User: The target is an acyl carrier protein from Actinomycetes, possibly one domain of it.

Target sequence: MSTHDMDELVRGALHEIAPEADLRGLAPADDLRETLGLDSLDFLQLVEVLSERTGVRIDEDDYPRLDTLAGTVEFLTSAPQRS

Starting nanobody, numbered sequentially like the target: QVQLVESGGGVVQPGRSLRLSCAASGSGLRRIEIGWYRQAPGKQRELVASIEIIFNKINYADSVKGRFTISRDNSKNTMYLQMNSLKPEDTAVYYCYAIAAVLGGGVLRGSVDYWGQGTQVTVSS

In silico complex, binder last:
């Protein structure tokens, strides 16, 4: 999956978790949780949605790599698939 | 499912130190919070220290601030409580705990609490 396609996938998941957020102003290096006001449960829902849609296993040790949009896209594009 | 096992308890003199460990076994958890509670005879269980997993936010009870330190080693799936400057008032059974989210299809369904069996800490003069 291309970086562009993965970026769109991640933005789609964020929209589902935070439907009132304006993602057009979200910069790649912005902290996702702080910028979008995600609580711990929102973040865990995001992780499950991303893992389900990409087939990538996401464990607690991976969470620091998911702090930003750019980091999340990079993690998901570079991680081993479960297929 | 998940098992938590405490170790490191014992009998020590006031002013001494102990380090408690909590090893976790099991898989598939989306943890929200981990930490330590303690219960002295005839008293209610009270929070000692906690780590909020997602934001890595650490909290301590006022009675232990500056003396106790909570930490974790994710590679060993183990949490620690370093207890310095121990006082007789710290005598209790110490329990580690974890709170995990229950998710179905990316939707929050609830949470579940896991508790260890406890380890005795006795500070005797």
């Amino acid at each position: 999956m291309s970086t562009h396609d993965m970026d769109e996938l991640v933005r789609g998941a964020l929209h589902e978790i935070a439907p009132e957020a304006d993602l057009r102003g979200l910069a790649p290096a912005d902290d996702l949780r702080e910028t979008l006001g995600l609580d711990s449960l929102d973040f865990l829902q995001l992780v499950e949605v991303l893992s389900e849609r990409t087939g990538v296993r996401i464990d607690e040790d991976d969470y620091p790599r998911l702090d930003t949009l750019a980091g999340t896209v990079e993690f998901l594009t570079s991680a081993p698939q479960r297929s | 499912q998940v098992q938590l096992v405490e170790s490191g308890g014992g009998v020590v003199q006031p002013g001494r130190s102990l380090r408690l460990s909590c090893a976790a076994s099991g898989s598939g958890l989306r943890r929200i919070e981990i930490g330590w509670y303690r219960q002295a005879p005839g008293k209610q269980r009270e929070l000692v220290a906690s780590i909020e997993i997602i934001f890595n936010k650490i909290n301590y009870a006022d009675s232990v601030k500056g003396r106790f330190t909570i930490s974790r080693d994710n590679s060993k799936n183990t949490m620690y409580l370093q207890m310095n400057s121990l006082k007789p008032e710290d005598t209790a059974v110490y329990y580690c705990y974890a709170i995990a989210a229950v998710l179905g299809g990316g939707v929050l369904r609830g949470s579940v609490d896991y508790w260890g069996q406890g380890t005795q800490v006795t500070v005797s003069s």

Every structure and binding change here is a computational prediction rather than a measurement.

How does the first step, L103I with G106S, affect the binder's affinity?

Expert: It has no discernible effect on predicted affinity, so the starting design remains the incumbent. Both positions lie in CDR3. Isoleucine at 103 rests against target L44 and E48, as leucine does. Position 106 hydrogen-bonds to target Q45 through its backbone, which serine can do as well as glycine.

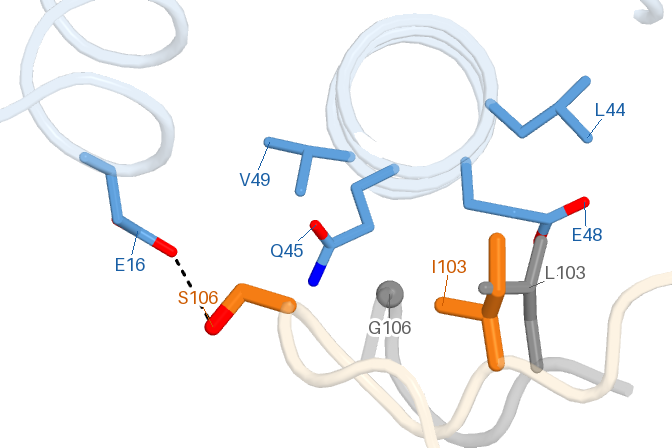
L103I and G106S near target L44, Q45 and E48, with old side chains in gray, new ones in orange and target residues in blue. In every panel, a dashed line is a polar contact in that particular model; the description keeps to bonds found in a majority of the models.

User: Is the G105S version a better binder than the incumbent?

Expert: No, they are predicted to be on par, and the incumbent stays. This CDR3 position only grazes target E52, whether it holds glycine or serine. The added hydroxyl finds no steady partner.

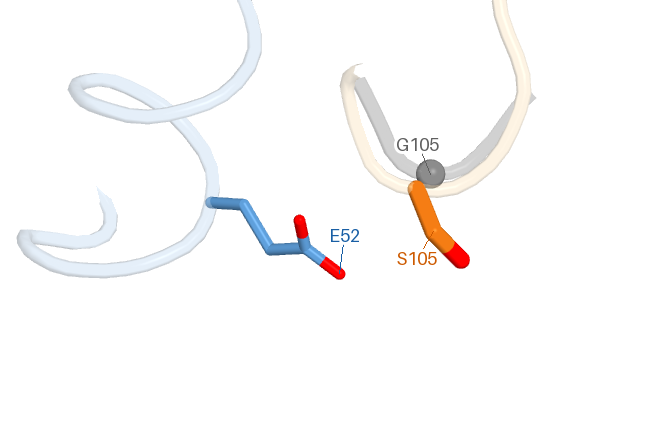
G105S beside target E52.

User: Does I53M with V107L leave the target bound more firmly?

Expert: No, less firmly in the model, so neither is kept. In CDR2, I53 sits against target E60, which methionine hardly reaches. CDR3 position 107 only brushes target Q45 either way.

The binder's framework also loses the R72 salt bridge to target E60 and the N74 hydrogen bond to target D61, while binder L103 leaves target L44. New contacts from binder R31 to target E60 and binder L108 to target Q45 apparently do not compensate. Branched isoleucine may brace this region better than flexible methionine, though the replacements are not separated.

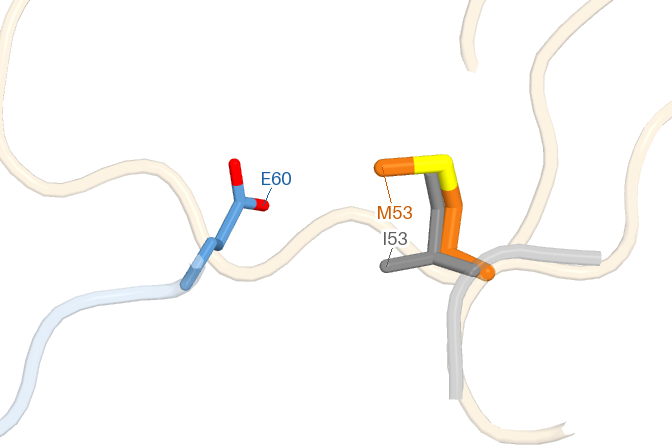
I53M beside target E60.

User: What is the impact of I54L with F55L on binding strength?

Expert: Predicted binding strength drops sharply, and the pair is discarded. In the incumbent's CDR2, I54 nestles among target R33, S40, F43, L44 and Y63, with a backbone hydrogen bond to R33. Binder F55 lies against target R33, D39 and S40. With two leucines, the model cannot place the binder reliably, so there are no new contacts to compare. Shape may matter here beyond hydrophobicity, but neither replacement can be blamed alone.

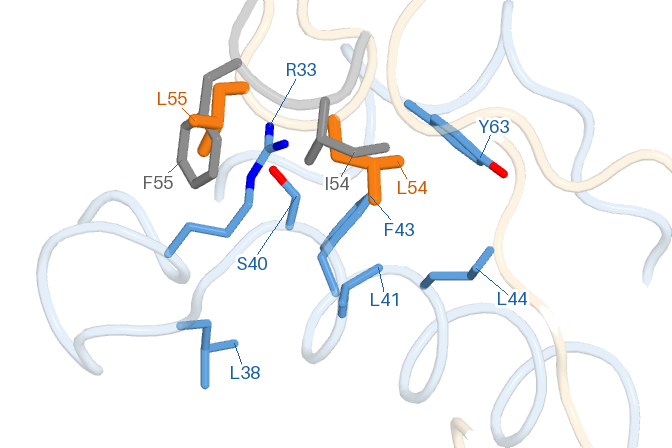
I54L and F55L with target R33, S40, F43, L44 and Y63.

User: Would the variant with L103I and L108V outcompete the incumbent?

Expert: Yes, it is predicted to, and it becomes the incumbent. In CDR3, L108 touches only target L41, whereas valine meets L41, L44 and Q45 and adds a backbone hydrogen bond to Q45. Binder I103 keeps target E48 but gives up L44, and binder F55 loses target S40.

The shorter valine may let the loop settle closer to the target helix. Since L103I makes no apparent difference in the first step, L108V is the likelier contributor, although it is not tested alone.

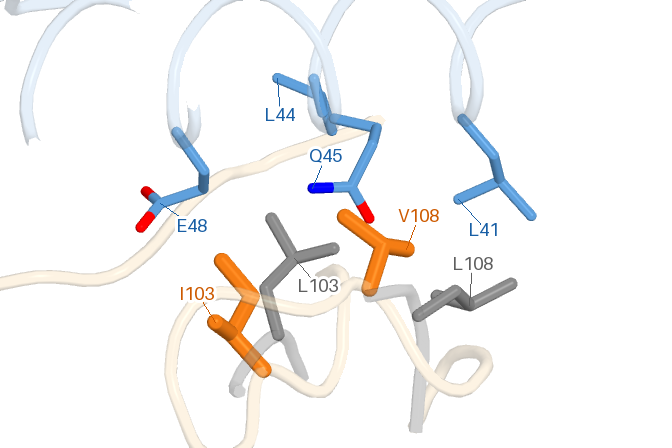
L103I and L108V with target L41, L44, Q45 and E48.

User: How does I54L with V107R affect affinity?

Expert: Predicted affinity decreases, so the incumbent stands. Binder L54 retains the hydrogen bond to target R33 and lies against R33, S40 and F43, but loses L44 and Y63. Arginine at binder position 107 skims target Q45, just as valine does. Moving the branch point from isoleucine's position to leucine's may spoil the hydrophobic fit, though the arginine could also contribute.

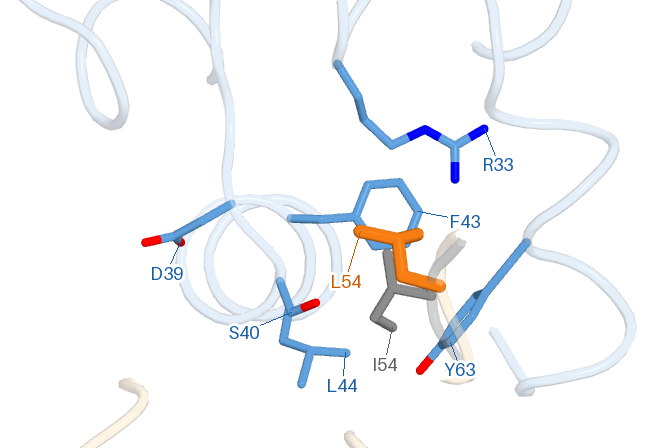
I54L with target R33, S40, F43, L44 and Y63.

User: Is the R30G version a better binder?

Expert: No, it is predicted to be far poorer and is dropped. In CDR1, R30 lies along target L44, forms a salt bridge with E48, and hydrogen-bonds to Y63 and the backbone of I58. Glycine leaves only a faint touch on L44. Binder R31 also stops resting against target E60, while binder I32 gains target S40.

This single replacement shows how much the arginine matters, probably because it combines a long nonpolar stem with a charged tip that donates several hydrogen bonds.

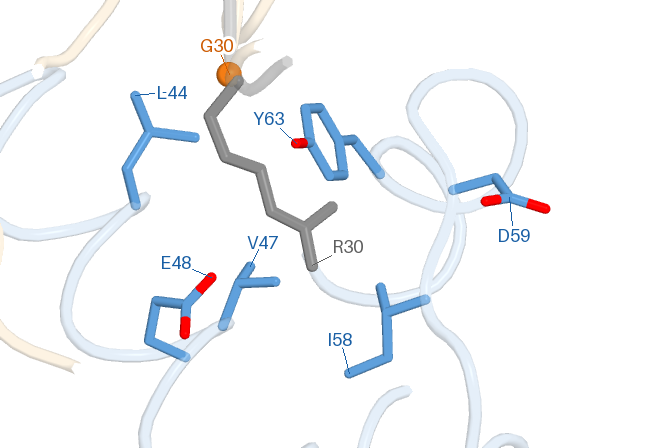
R30G with target L44, E48, I58 and Y63.

User: Does G106K with V108L leave the target bound more firmly?

Expert: No, less firmly by prediction, so the binder keeps G106 and V108. Restoring leucine at 108 leaves only target L41, giving up L44, Q45 and a backbone hydrogen bond. Binder K106 preserves its own backbone bond to Q45 but brings a positive charge near target R53. Binder F55 regains target S40. Both the lost contacts and charge repulsion could account for the decline.

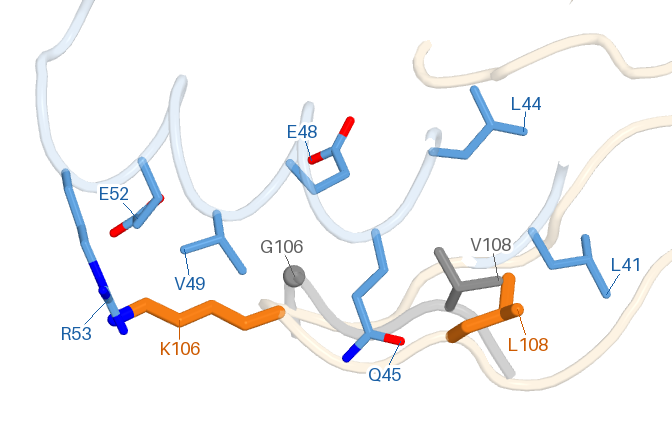
G106K and V108L with target L41, L44, Q45 and R53.

User: What is the impact of N56R on binding strength?

Expert: Predicted binding strength increases, and this variant becomes the incumbent. In CDR2, N56 has no lasting contact with the target. Arginine reaches far enough to lie against target P64 and form a salt bridge with D67, and binder I32 picks up target S40. The new charge also sits near target R33, but the added contacts appear to outweigh any repulsion.

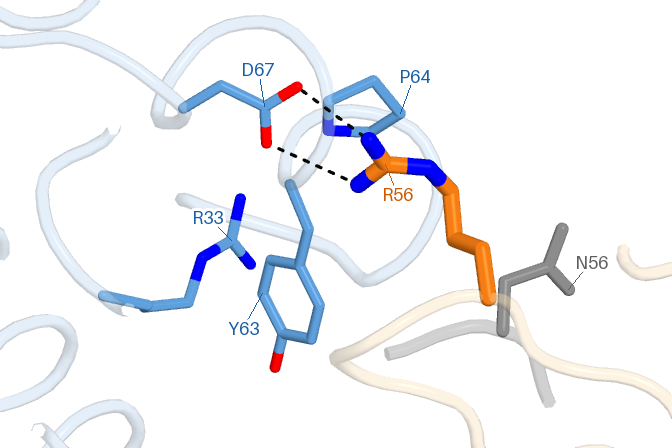
N56R with target R33, P64 and D67.

User: Would the variant with R31D and V107T outcompete the incumbent?

Expert: No, it is expected to lose and is set aside. In CDR1, R31 rests on target E60 and forms a salt bridge with it. Aspartate, shorter and negative like E60, makes no stable contact. Binder position 107 still only grazes target Q45.

Binder R30, I53 and N74 lose their links to target I58, Y63 and D61, respectively. Binder K76 gains target E60 and a salt bridge to D61, and binder I32 gains target L41. Charge reversal beside an acidic patch is the likelier cause, though it is not isolated.

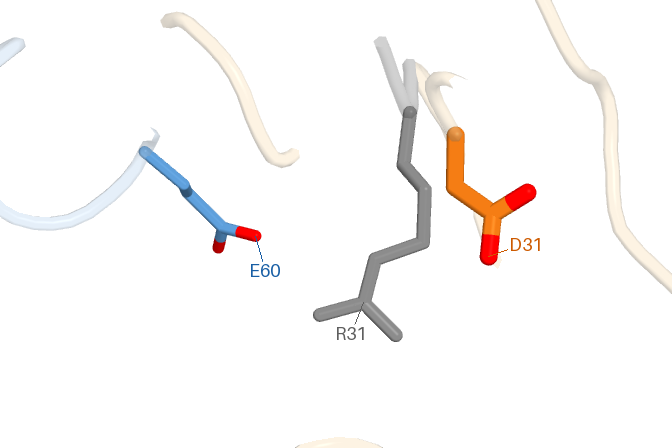
R31D beside target E60.

User: How does I54L with G110A affect affinity?

Expert: Computed affinity decreases, and neither is carried forward. Binder L54 keeps target S40 and F43 but again loses L44 and Y63, while binder F55 loses target R33. CDR3 position 110 has only a glancing contact with target L41 before and after. The repeated pattern suggests that leucine fits less well at 54.

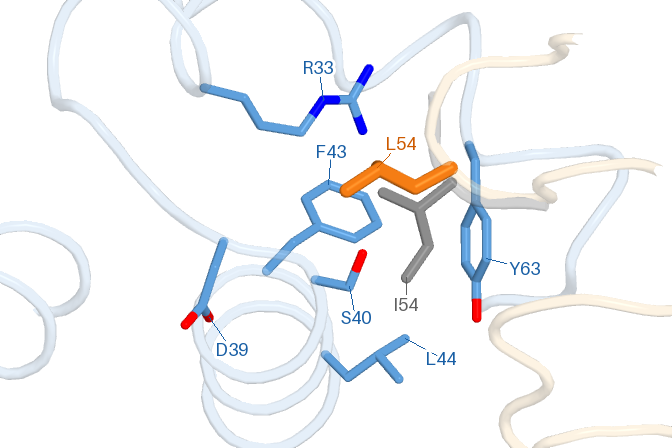
I54L with target R33, S40, F43, L44 and Y63.

User: Is the version with R30N and I103N a better binder?

Expert: No, the prediction makes it much poorer, so the incumbent holds. Binder N30 scarcely reaches target L44 and loses arginine's salt bridge and both hydrogen bonds. Binder R31 lets go of target E60, and binder I53 of target Y63. A hydrogen bond from binder N103 to target E48 replaces isoleucine's packing, and binder K76 pairs with target D61, without rescuing the design. Together with R30G, this suggests that a short polar group cannot stand in for arginine.

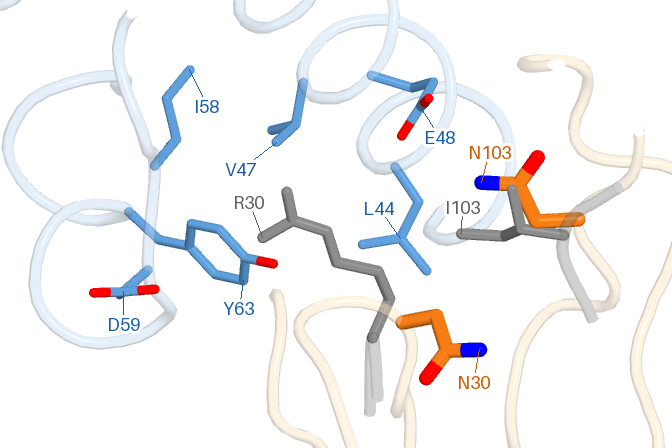
R30N and I103N with target L44, E48, I58 and Y63.

User: Does G106S alone leave the target bound more firmly?

Expert: No, about as firmly in the model, so glycine stays. The hydrogen bond to target Q45 persists, as expected for one made by the backbone. This position seems to tolerate a small side chain without profiting from it.

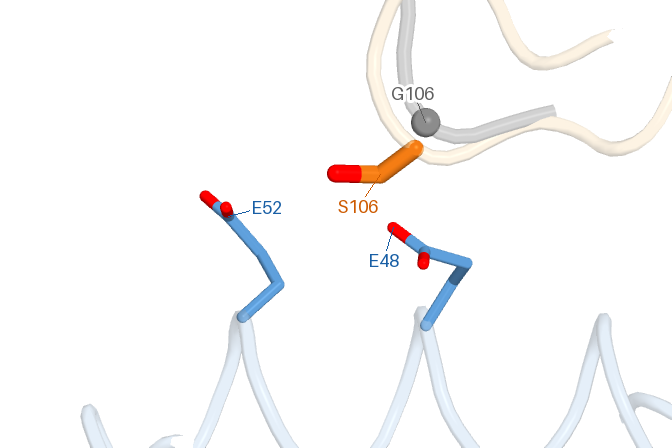
G106S near target E48 and E52.

User: What is the impact of R30L with I54L on binding strength?

Expert: Predicted binding strength falls steeply, and both are rejected. Binder L30 keeps the contact with target L44 but cannot make arginine's polar bonds. Binder R31 loses target E60 and binder I53 loses target Y63, although binder I32 gains target L41 and binder F55 gains target F43.

Here binder L54 retains all of isoleucine's partners, so leucine does not always lose them. The missing R30 is the more likely explanation, as every replacement there accompanies a large decline.

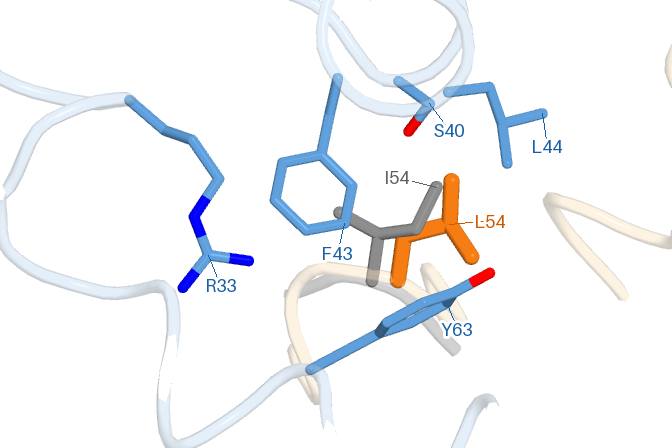
I54L with target S40, F43, L44 and Y63.

User: Would the I32V variant outcompete the incumbent?

Expert: Probably not, as they are predicted to be evenly matched, and I32 stays. In CDR1, isoleucine touches target S40 and L44, while the shorter valine reaches only S40. The L44 contact may be dispensable because binder R30, I54 and V108 also cover that residue.

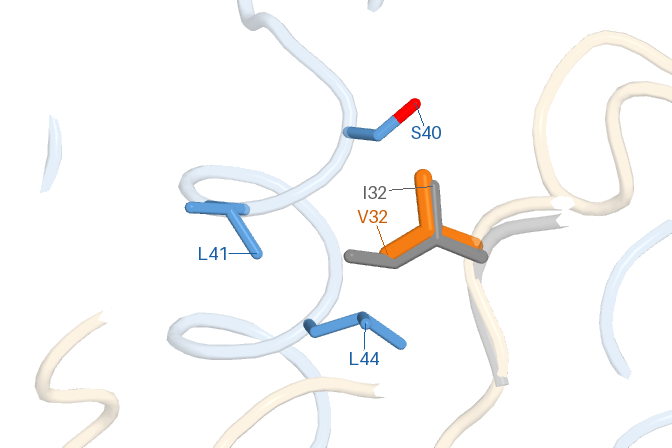
I32V with target S40, L41 and L44.

User: How does R109L affect affinity?

Expert: Predicted affinity shows no discernible change, so the incumbent remains. Neither side chain at this CDR3 position engages the target consistently, which probably explains why removing the charge matters so little.

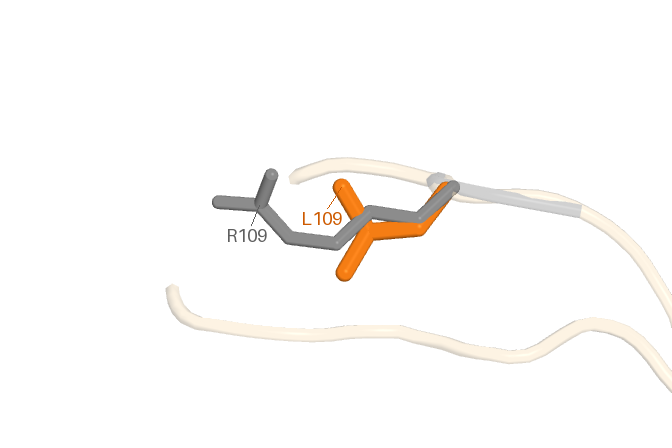
R109L, with no target residue close enough to be drawn.

User: Is the version with F55R and I103G a better binder?

Expert: No, they are on par in the prediction, and the incumbent is retained. Binder position 55 gives up target R33, D39 and S40, and binder position 103 gives up target E48. Neither new residue makes a steady contact. The contacts do not explain why these losses cost so little; both positions may be peripheral.

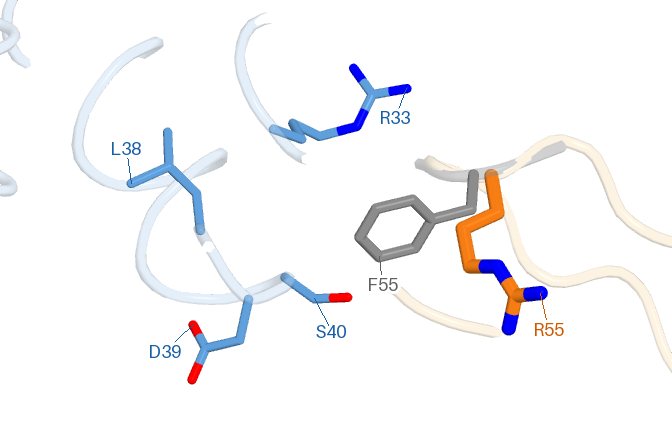
F55R with target R33, D39 and S40.

User: Which design is best overall, and what does this target want from a binder?

Expert: The best carries N56R, L103I and L108V, and is predicted to bind far better than the starting design.

Final sequence: QVQLVESGGGVVQPGRSLRLSCAASGSGLRRIEIGWYRQAPGKQRELVASIEIIFRKINYADSVKGRFTISRDNSKNTMYLQMNSLKPEDTAVYYCYAIAAVIGGGVVRGSVDYWGQGTQVTVSS

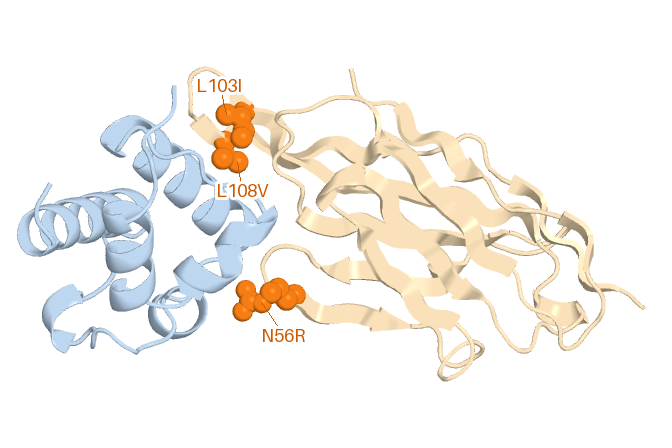
The final complex, with the target in pale blue, the binder in pale orange and the side chains that differ from the start as orange spheres.

The predictions favor long, positive side chains facing the target's acidic residues. Binder R30 is the clearest case, linking target L44, E48, I58 and Y63. Binder R56 reaches target D67, while binder R31 and framework R72 pair with target E60.

Between these charges, they favor compact, branched hydrophobic residues: binder I54 against target F43, L44 and Y63, binder V108 against target L41, L44 and Q45, and binder I53 beside target E60. That evidence is less direct, because it comes from paired replacements. Binder positions 32, 55, 103, 105 and 109 tolerate some change, and 106 accepts glycine or serine.

Above all, the predictions argue against replacing binder R30. More tentatively, they disfavor aspartate at 31, methionine at 53, leucine at 54 or 108, and lysine at 106, where it approaches the target's R53.